# Mutating a nanobody against a PH domain-containing protein

A tyrosine on one strand of the target, a PH domain-containing protein from Euteleostomi, offers a binder both a ring to lean on and a hydroxyl for hydrogen bonding.

Target sequence: MCLVIHVSCLPLIQGHKRKNWKVRLFVLRSEPGYLHYYDPSKDDISPVGGFSLRSCLVSALDDNGVPSGVKGKVQGNLLKIITQFDTHYYIQAPSRQERMDWIEAIRAQS

Starting nanobody: EVQLVESGGGLVQPGGSLRLSCAASGRNFRIPAMAWYRQAPGKGRELVAGIYNPTLIEYADSVKGRFTISRDNAKNTLYLQMNSLRPEDTAVYYCAAIVLRLLTGPGPRYEIYKYWGQGTLVTVSS

The two are predicted to dock like this:
Amino acid sequence: MCLVIHVSCLPLIQGHKRKNWKVRLFVLRSEPGYLHYYDPSKDDISPVGGFSLRSCLVSALDDNGVPSGVKGKVQGNLLKIITQFDTHYYIQAPSRQERMDWIEAIRAQS
Amino acid sequence: EVQLVESGGGLVQPGGSLRLSCAASGRNFRIPAMAWYRQAPGKGRELVAGIYNPTLIEYADSVKGRFTISRDNAKNTLYLQMNSLRPEDTAVYYCAAIVLRLLTGPGPRYEIYKYWGQGTLVTVSS
């Protein structure tokens, strides 16, 4: 059964080129486990991107765990996702509890 | 269906204050984000302030320190406290919400919409 498991707007950094935090609306779904993200500032709500959670790795990071060259404030409660294709995503959660909830939900879909 | 109803606009002198409200009504939706936008005559619509989750708030540089966005999740009501108003704040102010509707059955399992209110006019003039 496909379910929407979590929805939240969170700051995101993807990859290694330019490293500015961008607020994205994340939708985590099951069957298959997939994480979609949208730009909440646009009038046209369409996906910016998304990736399969199959075989992904997810972990909490210390505030110092962001890649070098990242710009902007880090509010803490960081997590990292590495996809099966070695794409790296860094996400700030609004609380320690919400970070834990996201990590557990993502691992359950991996 | 979600409806957004704004109130609180009006005529105010420079340096004055207004508080805008936006009531969101509807059932069986999640509303992960709400925001205030404004549109001055002859200009495009611009973000004034957004609230994403209880702790993630953004402000346009032009309103930082003067405007405060807040949200009462129990009442699904968005507020904008506007202080130290200036003539350049004159605009129609719009409430916007991002709404996620959960679906069952075959096909897409959710829909996402951005809803807009009809706007409330704020005029800052002596």

All structures and binding effects here are computed rather than measured, and may be mistaken. Numbering runs sequentially along each chain, not by an antibody scheme. Every mutation is made in the template, the best nanobody so far, whose binding loops are CDR1, CDR2 and CDR3.

## I112Y

Problem. I112 in CDR3 rests against target L25, Y38 and I45. I need predicted binding at least as good as the template's. Does I112Y clear that bar?

Solution. No, it falls far short. No reliable pose emerges, perhaps because tyrosine is too large and polar for this hydrophobic patch.

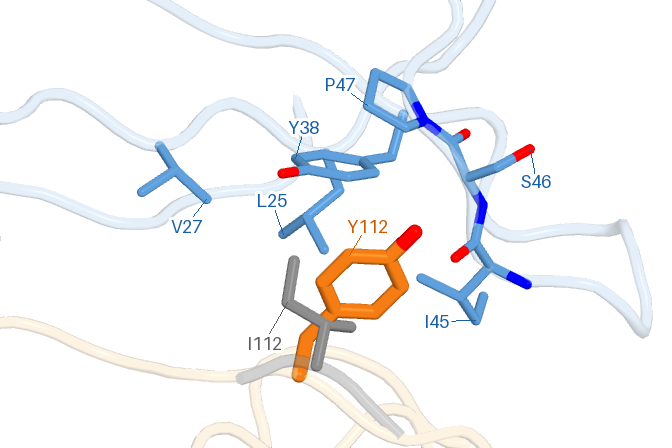
I112Y laid onto the template's pose, with the old side chain gray, the new one orange, and target residues including L25, Y38 and I45 blue. The close-ups each come from a single predicted structure, whose polar contacts are dashed; a bond that most other predictions lack is treated as absent in the text.

## Y110D

Problem. Y110 in CDR3 contacts target V4, V27 and Y38, and hydrogen-bonds to H36 and Y38. Determine whether Y110D retains, exceeds or falls short of the template's predicted binding.

Solution. It roughly retains it, and the template stays. D110 only grazes target R29, and binder L100 and R109 lose target V27 and C2, respectively. The tyrosine's contacts appear dispensable.

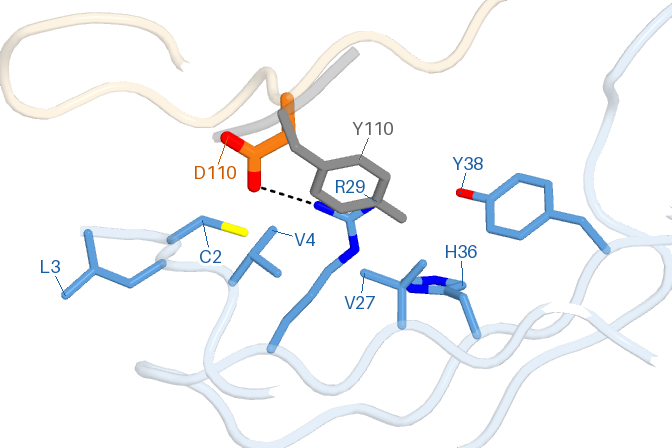
Y110D with target V4, V27, R29, H36 and Y38.

## L100W

Problem. L100 in CDR3 touches target V7 and V27. Could you tell me whether L100W improves affinity?

Solution. No, predicted affinity drops, and the pose is uncertain. The bulky indole may not fit against these strand valines.

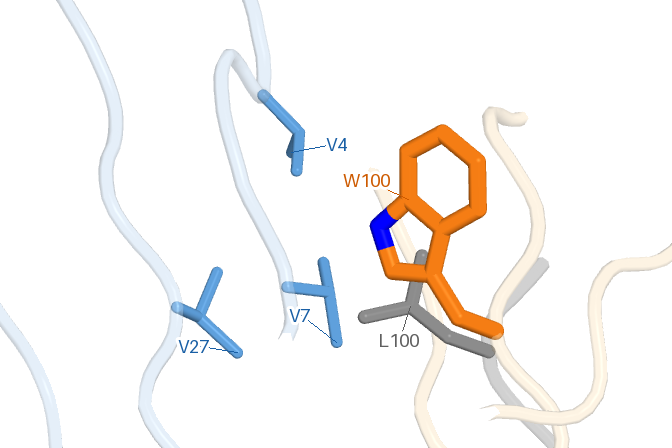
L100W with target V4, V7 and V27.

## I98T+Y110H

Problem. In CDR3, I98 meets target P40, while Y110 meets target V4, V27, H36 and Y38. Does I98T+Y110H at least match the template?

Solution. No, predicted binding is far weaker, with no dependable pose. Since position 110 tolerates aspartate, suspicion falls on the polar threonine, but neither mutation is tested alone.

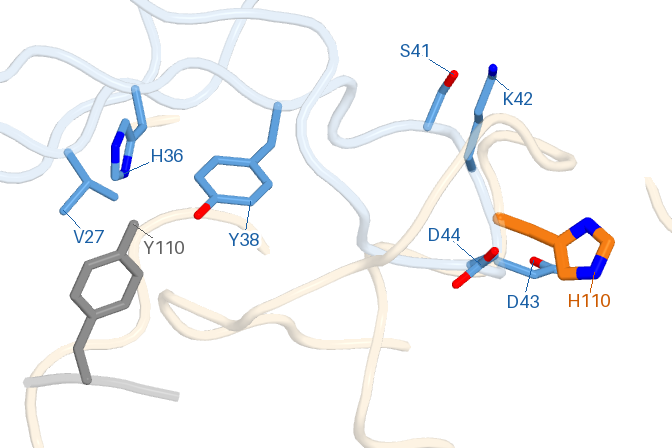
Y110H laid onto the template's pose, with target V27, H36 and Y38.

## Y110W

Problem. Y110 lies against target V4 and V27 and bonds to H36 and Y38. Does Y110W retain, exceed or fall short of the template's modelled binding?

Solution. It about retains it, and is not adopted. W110 merely brushes target V4, and binder contacts with target C2, V27 and S41 lapse. Again, tyrosine seems optional.

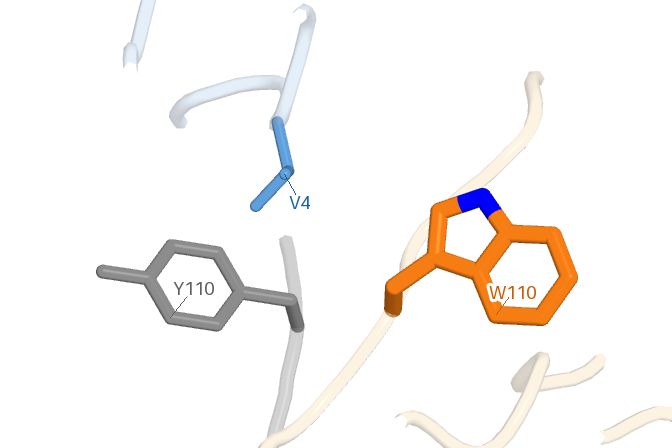
Y110W with target V4, the template laid onto the mutant's pose.

## T55W+E58V

Problem. In CDR2, T55 skims target P94 and E58 has no lasting contact. Does T55W+E58V improve affinity?

Solution. No, computed affinity drops. The mutant cannot be placed reliably, so contacts cannot show which mutation is responsible.

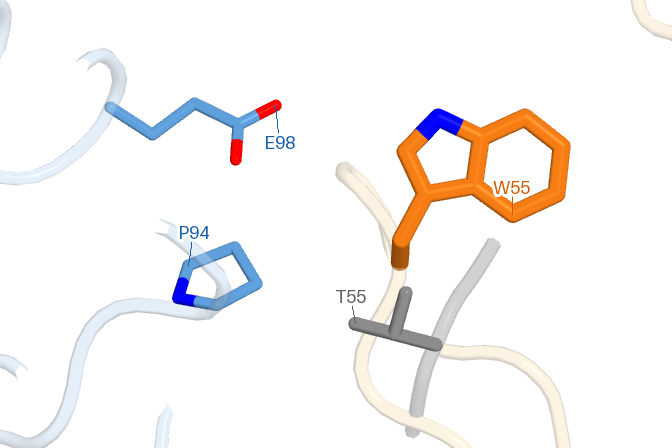
T55W with target P94 and E98.

## T55N+L56W

Problem. T55 skims target P94, while its CDR2 neighbour L56 touches target P11 and V23. I need to match the template at least. Does T55N+L56W manage that?

Solution. Yes, it surpasses it in predicted binding and becomes the template. N55 has no steady partner, but W56 spreads over target P11, Q75, A93 and P94. Binder W116 gains target D43, and binder K114 trades target S41 for D44. The broad indole plausibly helps by burying more surface, though the two mutations are not separated.

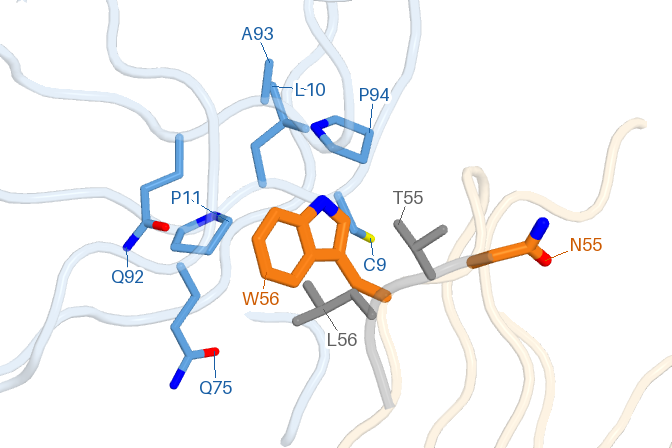
T55N+L56W with target P11, Q75, A93 and P94.

## N53F

Problem. N53 in CDR2 lightly touches target S8 and C9. Determine how N53F compares with the template.

Solution. Its predicted binding falls short, and no trustworthy pose results. A phenyl ring may be too bulky beside this strand.

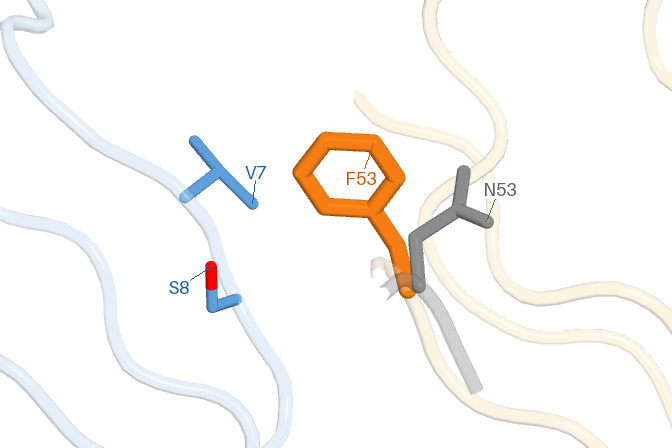
N53F with target V7 and S8.

## K114E

Problem. K114 in CDR3 hydrogen-bonds to the backbone of target P40 and K42 and touches D44. Could you say whether K114E improves affinity?

Solution. No, predicted affinity drops sharply, leaving the pose unresolved. Glutamate cannot donate hydrogen bonds to backbone carbonyls, and target D43 and D44 probably repel it.

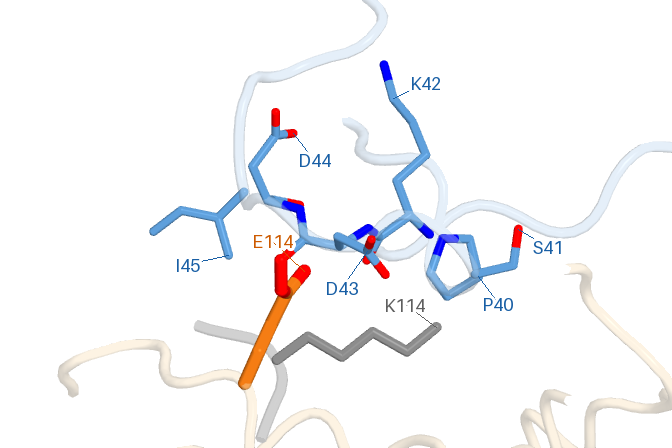
K114E with the target loop from P40 to I45.

## I112F

Problem. I112 sits against target L25, Y38 and I45. Is I112F at least as good as the template?

Solution. No, its expected binding falls short. F112 keeps those partners and adds target V27. Other contacts form too, but binder P32, I98 and K114 lose target V7, I45 and P40, respectively. A ring here may push neighbouring residues out of place.

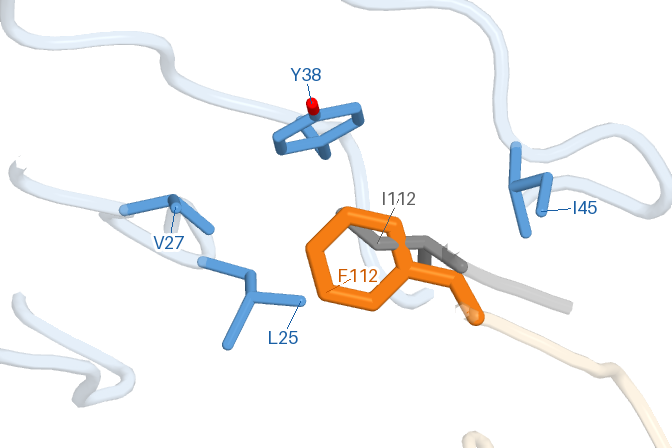
I112F with target L25, V27, Y38 and I45.

## Y52V

Problem. Y52 in CDR2 covers target C9 and V23. Does Y52V retain, exceed or fall short of the template's predicted binding?

Solution. It falls far short, without a convincing pose. Valine is probably too short to span both strand residues.

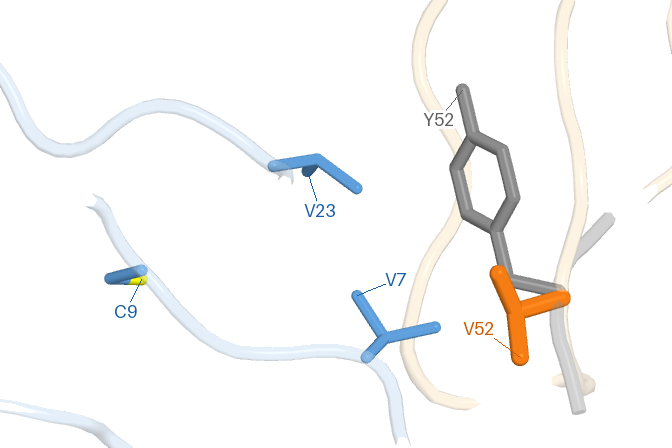
Y52V with target V7, C9 and V23.

## L100V

Problem. L100 now touches only target V7. Does L100V improve affinity?

Solution. Yes, predicted affinity improves, and this mutant becomes the template. V100 meets target V7 and L25 in a shifted pose. Binder R30 gains target V7 and binder P32 gains S8 and C9, while binder W56 loses P94 and binder K114 loses both backbone bonds. The smaller side chain may let CDR1 settle closer to the strand.

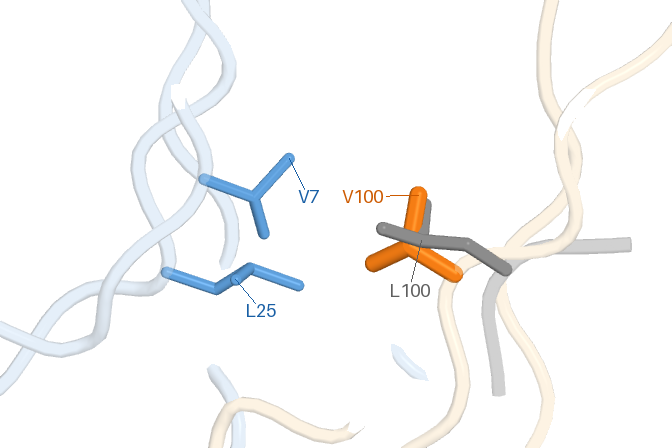
L100V with target V7 and L25.

## P54Y

Problem. P54 in CDR2 just reaches target P94. The template sets the bar. Does P54Y clear it?

Solution. No, modelled binding falls short. Y54 finds no stable partner, and binder R30, Y52 and N55 each lose a contact. Proline's rigidity may help shape the loop.

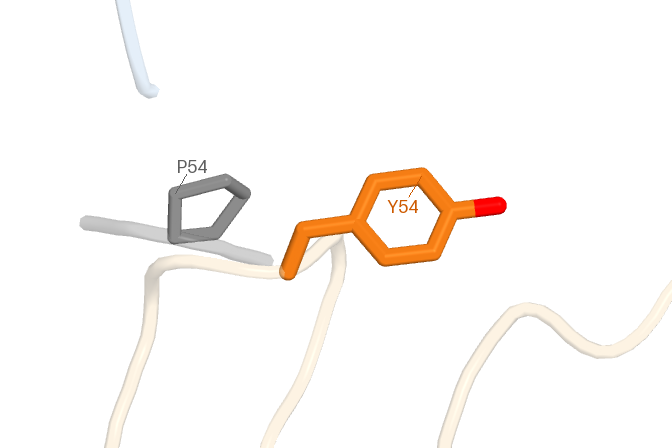
P54Y, the template laid onto the mutant's pose, with no target residue near enough to draw.

## Y52V with V100 in place

Problem. Y52 now covers target P40 as well as C9 and V23. Determine how Y52V compares with this template.

Solution. Predicted binding again falls far short. V52 only grazes target S8 and C9, and binder P32 and N53 lose their holds on target C9. The ring's reach seems important in both poses.

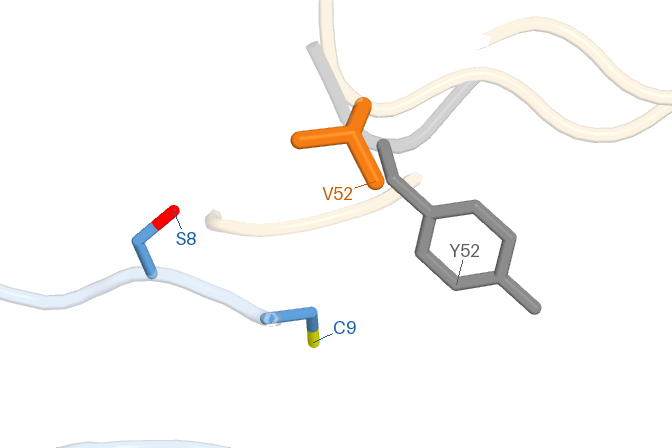
Y52V with target S8 and C9, the template laid onto the mutant's pose.

## N55W

Problem. N55 now lies against target Q75 and P94, with backbone-mediated hydrogen bonds to both. Would you tell me whether N55W improves affinity?

Solution. No, computed affinity drops steeply. W55 touches target P11, Q75, Q92, A93 and P94, but both hydrogen bonds vanish and binder R30 leaves target V7. Wider contact apparently cannot replace a compact polar fit.

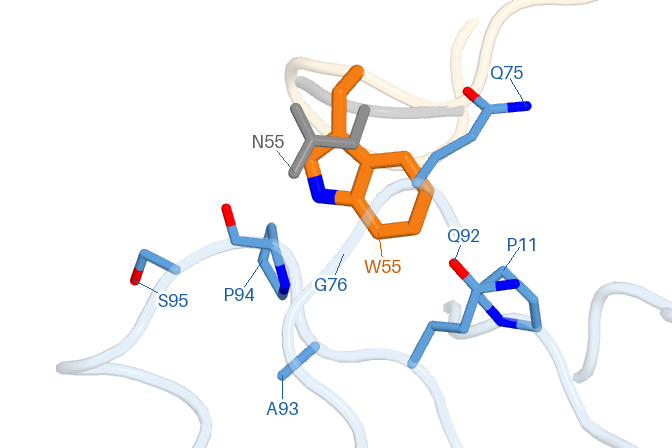
N55W with target P11, Q75, Q92, A93 and P94.

## V100Y+I112V

Problem. V100 touches target V7 and L25, and I112 touches target L25, Y38 and I45. Does V100Y+I112V at least equal the template?

Solution. No, it is predicted to bind far more weakly. Y100 swaps target L25 for V4, and V112 loses target Y38. Despite gains elsewhere, CDR1 loses contacts with target V7, S8 and C9. Bulk at 100, lost reach at 112, or both could be responsible.

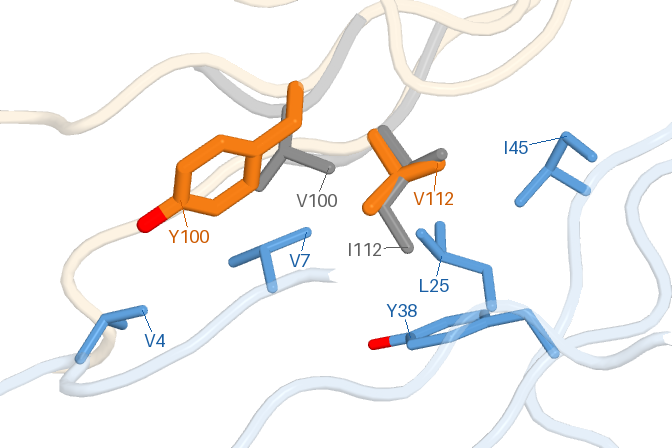
V100Y+I112V with target V4, V7, L25, Y38 and I45.

## P32I

Problem. P32 in CDR1 rests on target V7, S8, C9 and L25. Does P32I retain, exceed or fall short of the template's predicted binding?

Solution. It exceeds it and is kept. I32 touches only target V7 and S8. Binder Y37 and K114 gain bonds to the backbone of target S41 and P40, and binder W56 gains target Q75, while binder R30, N55 and V100 each lose a contact. Replacing proline may relax the loop, but the contacts alone do not explain the gain.

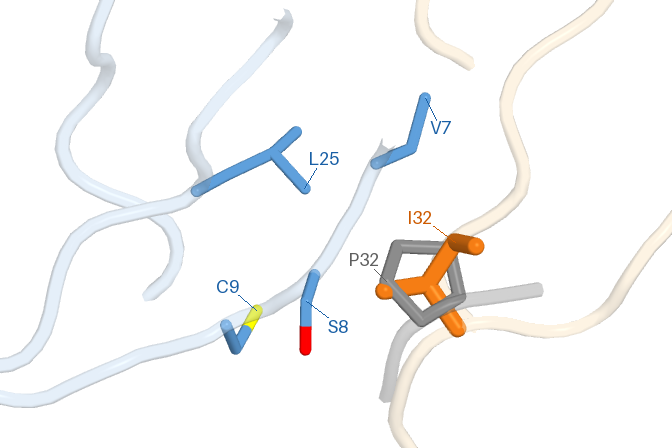
P32I with target V7, S8, C9 and L25.

## P32I+T55N+L56W+L100V

The best design overall carries these four mutations. It is predicted to bind far better than the starting nanobody, and its interface is modelled with confidence.

Final sequence: EVQLVESGGGLVQPGGSLRLSCAASGRNFRIIAMAWYRQAPGKGRELVAGIYNPNWIEYADSVKGRFTISRDNAKNTLYLQMNSLRPEDTAVYYCAAIVVRLLTGPGPRYEIYKYWGQGTLVTVSS

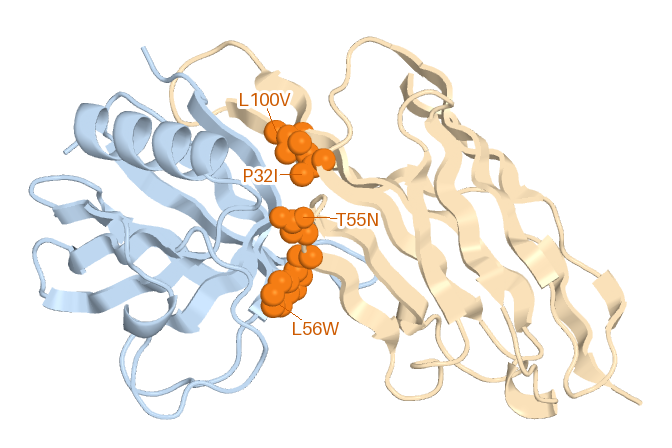
The whole final complex, target pale blue and binder pale orange, with the mutated side chains as orange spheres.

## What this target wants

Against the target's strands, the predictions favor branched aliphatic side chains: isoleucine at binder position 32 and valine at 100, both on target V7, and isoleucine at 112 on target L25, Y38 and I45. In CDR2 they favor tyrosine at 52 over target C9, V23 and P40, small polar asparagines at 53 and 55, and proline at 54. Tryptophan at 56 also appears useful, though it is tested only alongside N55. Facing the target's acidic loop, they favor lysine at 114 as a positive hydrogen-bond donor.

Binder position 110 tolerates very different residues despite its many contacts. The predictions argue against shrinking 52, putting a negative charge at 114, or introducing aromatic rings at 53, 54, 55, 100 or 112, even where the ring touches more of the target.